Designing a minibinder against archaeal ribonuclease P protein component 4

Our target was ribonuclease P protein component 4, from Archaea: MVFKKRSRGKKKTWQVEIAKERMHILFDQADRRFKTDPDLSDRYMEIAKKISTKLNVPIPRELKRRFCRNCGAYLVYGANARQRVNSEKKYVIMTCLRCSQKKRIPYVAEKKRARKEKED

Our starting design was a minibinder of 65 residues: SVVERVLREAPEYLRRSGDKPEAILVLADMLAEALEAADGGEDDDEEARRLTRAFERFLDRIMRD

The predicted pose of the binder on its target:
């Protein structure tokens, strides 16, 4: 018997927000574990991807910058990832040092988002 | 401990309610709670590894559909 109960709109909205909050917690835990067990941090990234896939909720853009989509590594600037700024073209290049994959992140192409401040 | 409680409760939840659409959210919440409880403990890496391994299996069961 397939359960086809669905709350009209209610499950979609609050489920999306909860899913995003749980992904944030997993990324925070990955950051805390990186120094002692980076393989565990990578596994948290896999779990977050499973949540995103099962619920069809995209991983927030801010969090997508924190793992390598090519090799799955949790990325920590200054440890296993390099960040270079191209101020002339207004983007940042993030390089995963494990697999050498590069990702360009524009930083002035759109208005700055209301996220955690740099002072945070 | 919270870690042992969650490891005991998650499979029971799956047995009762694993086919519900919200099951993955409940498991994610249990995992997040247990990981936060393990953080900073004496064997926190080992407990976190145990939790992660168990929850990968739990998630795989509900993802198989």
């Amino acid at each position: 018997m397939v359960f086809k109960k669905r709350s009209r709109g209610k499950k979609k909205t609050w489920q999306v927000e909860i899913a995003k909050e749980r992904m944030h917690i997993l990324f925070d835990q990955a950051d805390r574990r990186f120094k002692t067990d980076p393989d565990l941090s990578d596994r948290y990234m896999e779990i977050a991807k499973k949540i995103s896939t099962k619920l069809n909720v995209p991983i927030p853009r801010e969090l997508k910058r924190r793992f390598c989509r090519n090799c799955g590594a949790y990325l920590v600037y200054g440890a296993n990832a390099r960040q270079r700024v191209n101020s002339e073209k207004k983007y940042v290049i993030m390089t995963c040092l494990r697999c050498s994959q590069k990702k360009r992140i524009p930083y002035v192409a759109e208005k700055k988002r209301a996220r955690k401040e740099k002072e945070d | 401990s919270v870690v042992e409680r969650v490891l005991r409760e998650a499979p029971e939840y799956l047995r009762r309610s694993g086919d519900k659409p919200e099951a993955i959210l409940v498991l994610a919440d249990m995992l997040a709670e247990a990981l936060e409880a393990a953080d900073g403990g004496e064997d926190d890496d080992e407990e976190a590894r145990r939790l992660t391994r168990a929850f990968e299996r739990f998630l795989d069961r509900i993802m198989r559909d």

The site lay along a mostly helical stretch of the target, from Q15 to L55, where hydrophobic residues such as I25, L40, Y44, I47 and I51 sat among the basic R22, R32, R33, R43, K50 and K54. The binder faced it with helix 2, helix 3 and the loop between them.

All structures and binding outcomes here came from computation, not measurement. Each step placed mutations in the current lead, the best binder up to that point, and was judged against it.

1. With E to Q at position 36 and D to N at position 45, the binder's predicted hold on the target tightened greatly. On helix 2, Q36 settled against target I25, which the glutamate had only grazed. On helix 3, N45 traded a salt bridge to target R33 for a hydrogen bond and kept the bond to target T36. A neutral amide may have suited the nonpolar isoleucine better, but the mutations were not separated. Both were carried forward.

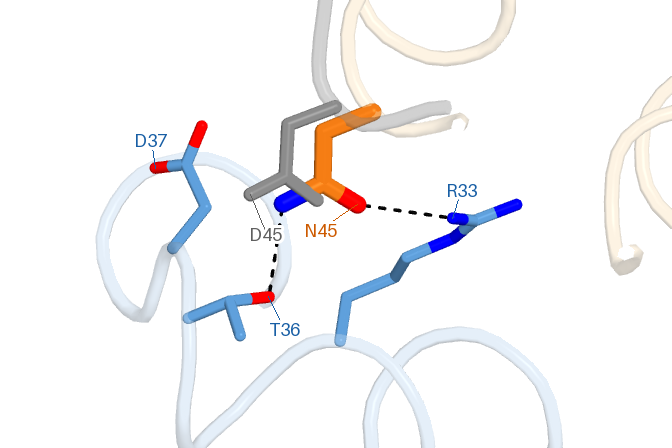
D to N at position 45, with the old side chain gray, the new one orange, and target R33, T36 and D37 blue. The close-ups each come from a single predicted structure, whose polar contacts are dashed; a bond that most other predictions lack is treated as absent in the text.

2. It seemed that L to Y at position 35 and D to E at position 44, placed in the current lead, were highly unfavorable to predicted binding. On helix 2, Y35 kept leucine's contacts with target Q29 and Y44 and added L26, while E44 in the loop formed a salt bridge with target R33. However, binder A28 and Q36 lost packing, so the larger ring may have unseated the helix. Neither mutation was kept.

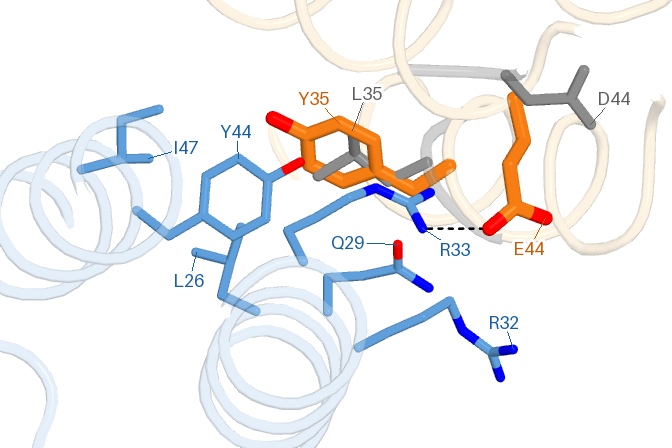
L to Y at position 35 and D to E at position 44, near target L26, Q29, R33 and Y44.

3. Our calculations indicated that A to R at position 28, A to V at position 38, E to R at position 56 and D to N at position 65 strongly disfavored complex formation. The binder could not be placed reliably. In the lead, A28 had nestled against target R22 and I51, and E56 had paired with target R43, so the new arginines plausibly met charge repulsion. The lead stood.

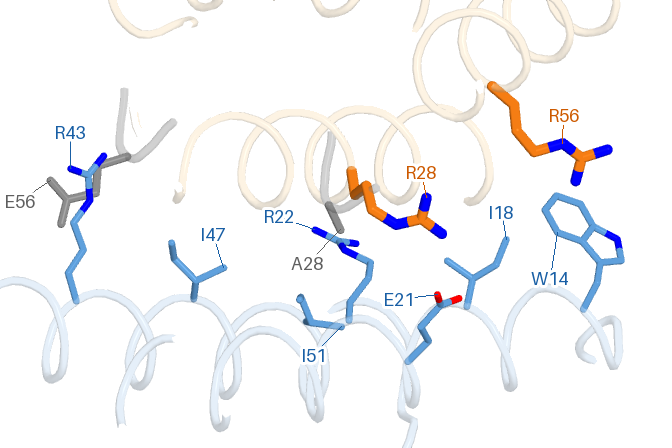
A to R at position 28 and E to R at position 56, near target R22, R43, I47 and I51.

4. With D to P at position 29 and A to L at position 48, the modelled hold loosened sharply, and no dependable complex emerged. Binder D29 had formed a salt bridge with target R22, and A48 had rested against target R33. Proline removed that charge and may have distorted helix 2, although leucine's bulk could also have mattered. Both were dropped.

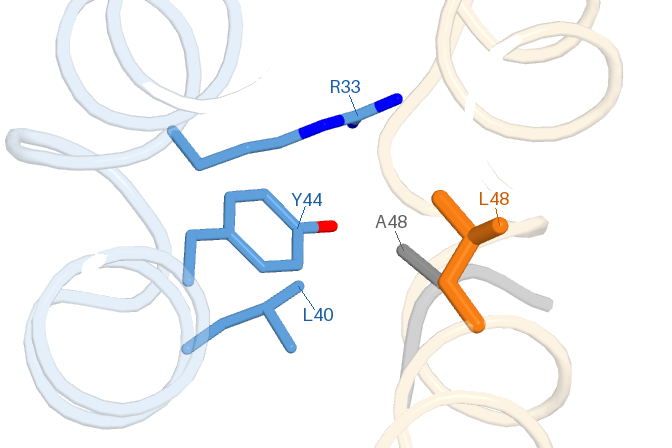
A to L at position 48, near target R33, L40 and Y44.

5. It seemed that L to H at position 31 and L to Y at position 59 were very unfavorable to computed binding. Both leucines, one on each helix, had pressed against target I47. Afterward, H31 only brushed target L26 and I47, and Y59 only brushed target K50. Polar groups probably suited this hydrophobic patch poorly, and the lead stayed.

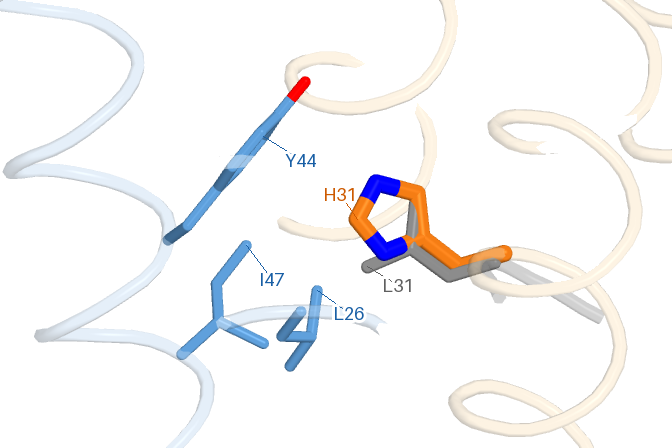
L to H at position 31, near target L26, Y44 and I47.

6. Our calculations indicated that L to F at position 31 and A to P at position 48 favored complex formation. Where leucine had met only target I47, F31 also reached L26 and Y44. On helix 3, P48 kept alanine's contact with target R33. A broader nonpolar surface was a plausible explanation, though the proline may have contributed. Both entered the lead.

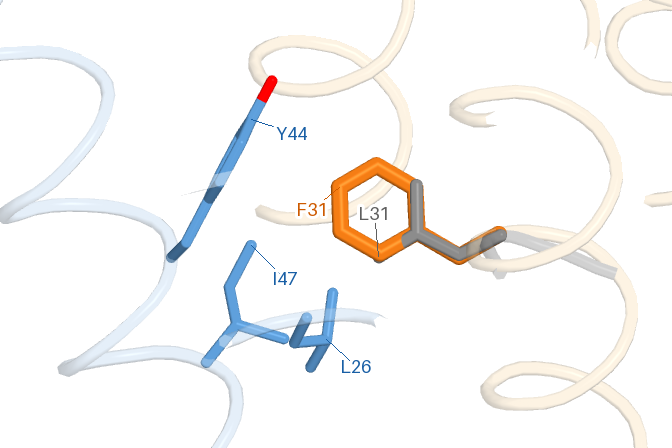
L to F at position 31, near target L26, Y44 and I47.

7. With D to M at position 29 and L to Q at position 59, the predicted hold loosened. M29 lay against target I18 and R22 but gave up the salt bridge. Q59 stayed on target I47, bonded to its backbone and reached K50. The new contacts apparently did not repay the lost charge pair or the added polarity, and neither mutation was kept.

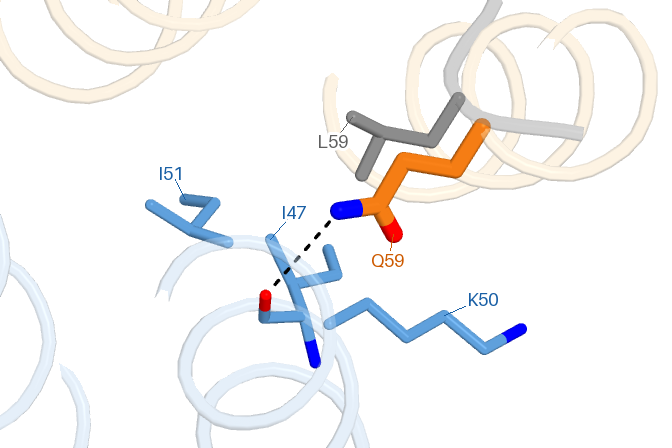
L to Q at position 59, near target I47, K50 and I51.

8. It seemed that R to N at position 49 and R to Y at position 53, both on helix 3, were unfavorable to predicted binding. N49 still touched target L40, but hydrogen bonds to target D37 and R43 replaced the salt bridge to D37. Position 53 only skimmed target R43, before and after. The lost charge pair was the likelier cost, and the lead stood.

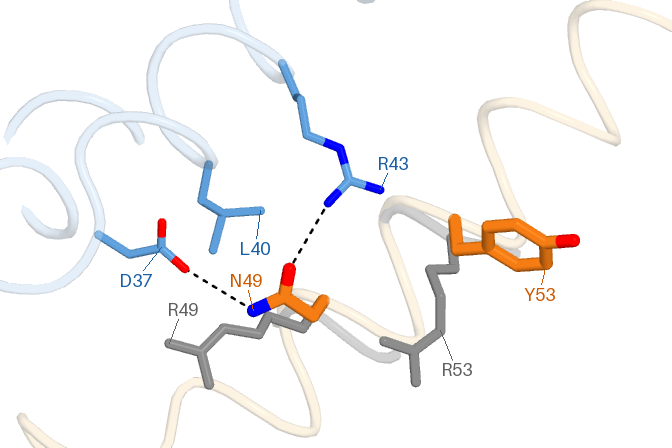
R to N at position 49 and R to Y at position 53, near target D37, L40 and R43.

9. Our calculations indicated that L to Q at position 35 and T to D at position 52 strongly disfavored complex formation. Both original residues had leaned on target Y44. The binder now sat differently, with Q35 by target Q83, R84 and V85, and D52 by target Y77 and G78. Greater polarity may have spoiled the original face. The variant was dropped.

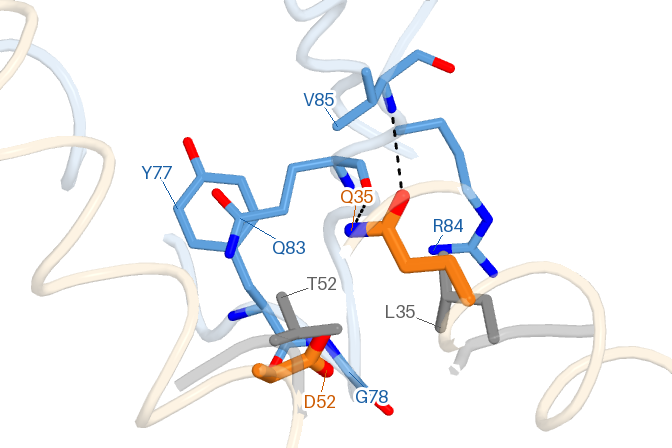
T to D at position 52 and L to Q at position 35, near target Y77, G78, Q83, R84 and V85, with the old binder overlaid on the new pose.

10. With N to D at position 45 and R to H at position 49, the computed hold loosened. D45 exchanged hydrogen bonds to target R33 and T36 for a salt bridge to R33. H49 kept touching target L40 but offered D37 only a hydrogen bond, again suggesting that arginine's charge mattered. The lead was unchanged.

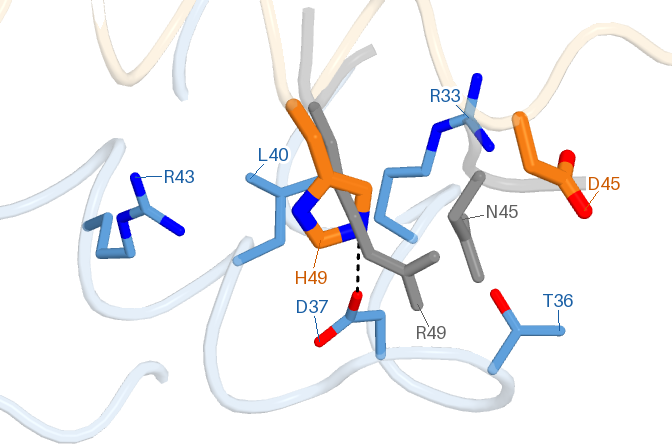
R to H at position 49 and N to D at position 45, near target R33, T36, D37 and L40.

11. It seemed that I to M at position 24, E to R at position 33, R to T at position 53 and L to F at position 59 were favorable to predicted binding. M24 preserved contacts with target I51, K54 and L55, and F59 with target I47. T53 hydrogen-bonded to target R43, which arginine had merely grazed, while binder position 33 still made no lasting contact. The new bond or reduced repulsion may have helped, but no mutation was isolated. All were carried forward.

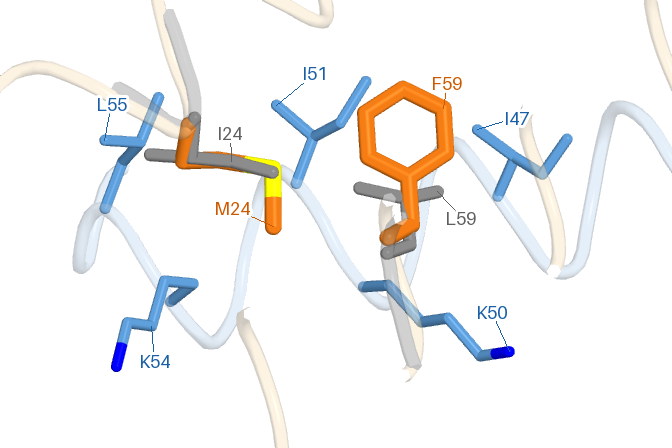
I to M at position 24 and L to F at position 59, near target I47, I51, K54 and L55.

12. Our calculations indicated that D to A at position 43 and D to S at position 44 were roughly neutral toward complex formation. In the loop, position 43 moved its faint contact from target T36 to R33. S44 kept a backbone hydrogen bond to target R33, which presumably did not need an acidic side chain. The lead stayed.

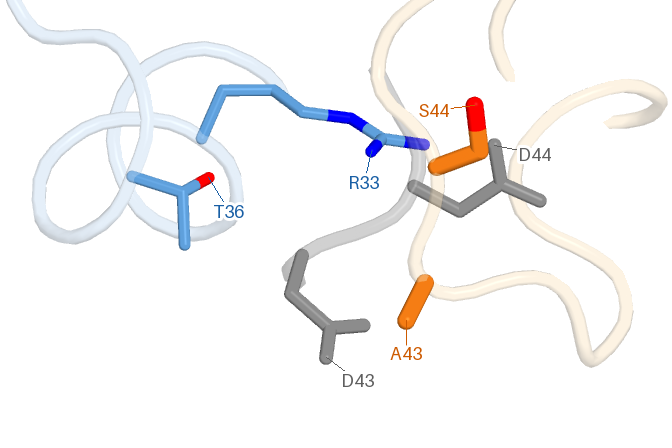
D to S at position 44 and D to A at position 43, near target R33 and T36.

13. With A to K at position 23 and R to S at position 49, the predicted hold loosened greatly. Position 23, on helix 2, had no stable partner either way. Serine, probably too short, lost arginine's contacts with target D37 and L40. The binder shifted, and its I62 let go of target K54. Both mutations were dropped.

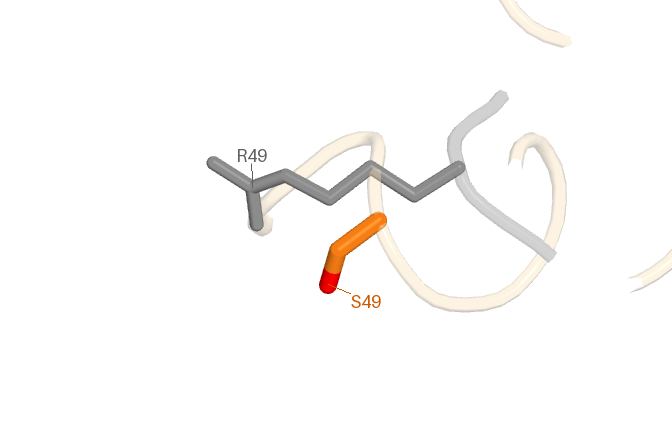
R to S at position 49, with the old binder overlaid on the new pose and no target residue near enough to draw.

14. It seemed that L to H at position 35, D to E at position 39, T to Y at position 52 and E to W at position 56 were highly unfavorable to modelled binding. No trustworthy arrangement was found. The new rings may have crowded target R43 and Y44, and tryptophan could not replace the salt bridge from binder E56 to target R43. The lead stood.

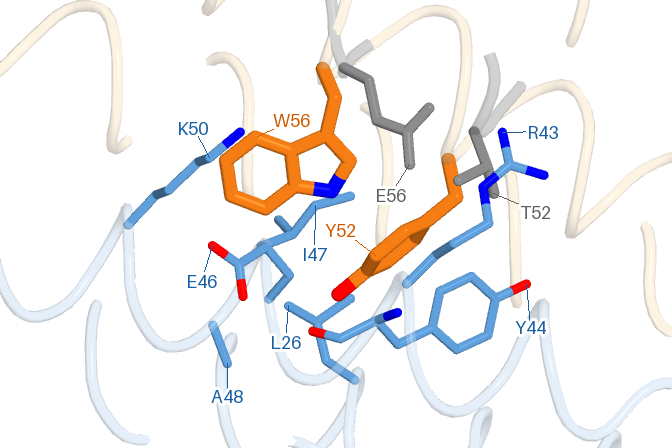
T to Y at position 52 and E to W at position 56, overlaid on the earlier design's pose near target R43, Y44 and I47.

15. Our calculations indicated that M to A at position 30 and D to Q at position 65 strongly disfavored complex formation. Position 30, on helix 2, had no persistent target contact, and position 65 lost only a glancing one with target K54, so direct contacts did not explain this. Elsewhere, binder F31 left target Y44 and F59 left target I47, perhaps because methionine had supported the binder's fold. Neither mutation was kept.

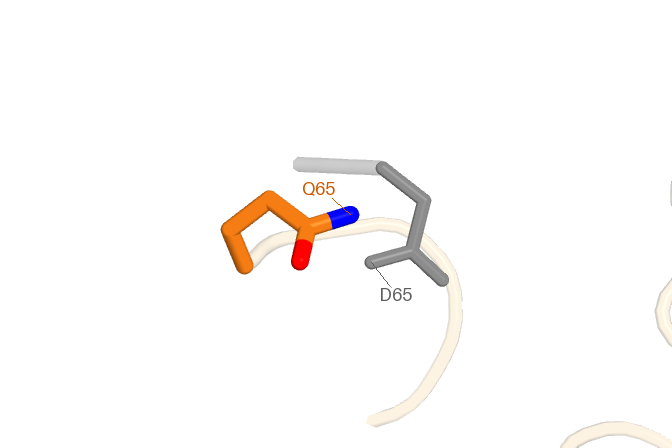
D to Q at position 65, with the old binder overlaid on the new pose and no target residue near enough to draw.

16. With L to F at position 35 and E to K at position 42, the modelled hold loosened sharply. F35 kept target Y44 and swapped Q29 for L26, while binder F31 lost target L26 and Y44, as though the rings competed for space. In the loop, K42 lost glutamate's backbone hydrogen bond to target T36. The lead stayed.

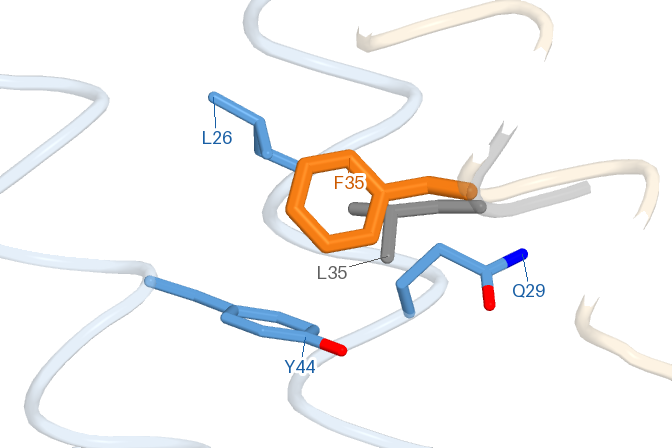
L to F at position 35, near target L26, Q29 and Y44.

17. It seemed that G to R at position 41 and N to D at position 45 were largely inconsequential for predicted binding. In the loop, R41 lost glycine's backbone bond to target R33. D45 gained a salt bridge to that arginine and still bonded to target T36, but lay near the like charge of target D37. Gains and losses may have cancelled, and the lead stood.

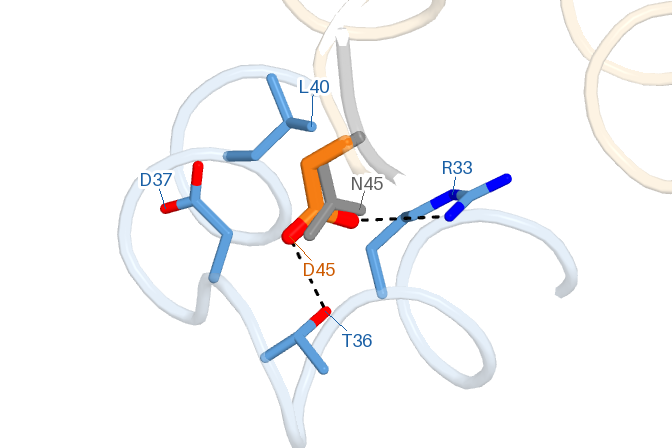
N to D at position 45, near target R33, T36, D37 and L40.

18. Our calculations indicated that L to Y at position 35 and I to E at position 62 strongly disfavored complex formation. Y35 reached target L26 as binder F31 lost it, again suggesting crowding. On helix 3, E62 gave up isoleucine's packing and backbone bond with target K54. Both mutations were dropped.

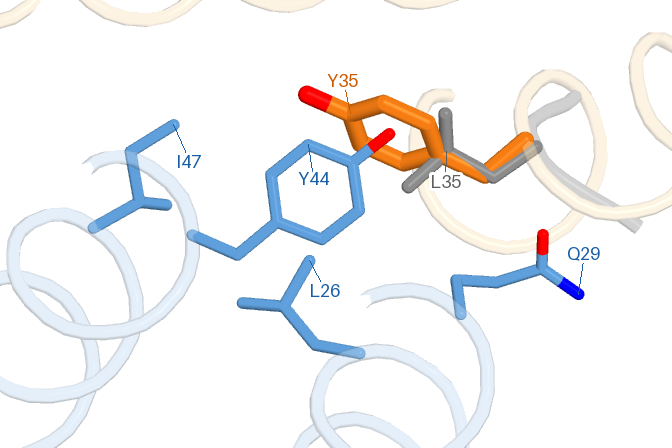
L to Y at position 35, near target L26, Q29, Y44 and I47.

19. With D to E at position 39 and R to P at position 57, the predicted hold was essentially unchanged. In the loop, E39 lost aspartate's salt bridges to target R32 and R33 and only brushed R32, so those pairs may have been dispensable. Position 57, on helix 3, had no regular partner before or after. The lead stayed.

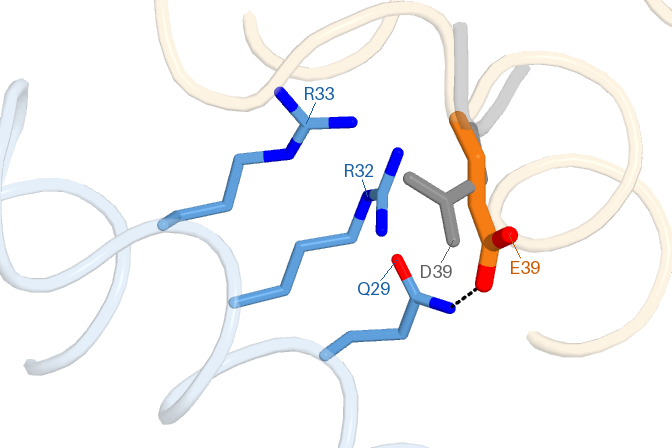
D to E at position 39, near target Q29, R32 and R33.

The best design overall combined the mutations of steps 1, 6 and 11, had a confidently modelled interface, and was predicted to bind far better than the start: SVVERVLREAPEYLRRSGDKPEAMLVLADMFARALQAADGGEDDNEEPRRLTTAFERFFDRIMRD

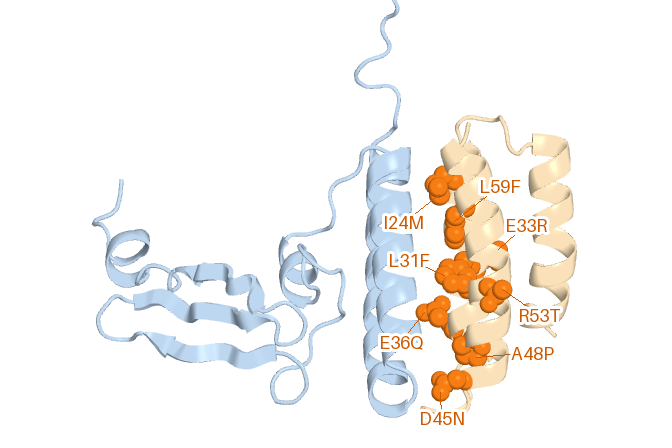
The final complex, with the target pale blue, the binder pale orange, and side chains that differed from the start as orange spheres.

So what did this target want? The predictions favored a nonpolar center: binder M24, L25 and a small A28 toward the region of target I18, I51 and L55, phenylalanines at positions 31 and 59 against target I47, and L35 and T52 against target Y44. Binder I62 and M63 covered target K54. Around that center, the favored designs paired binder D29, R49, E56 and D60 with target R22, D37, R43 and K50, respectively, and the best carried neutral polar residues at positions 36, 45 and 53.

The predictions went against variants with a ring or glutamine at binder position 35, a polar group at 31 or 59, a shorter residue than arginine at 49, or no acid at 29 or 56. The same held for variants with added bulk or charge at 28 or 52, alanine at 30, or glutamate at 62, whereas several loop positions tolerated change. Because mutations always came in groups, each of these preferences remained an inference.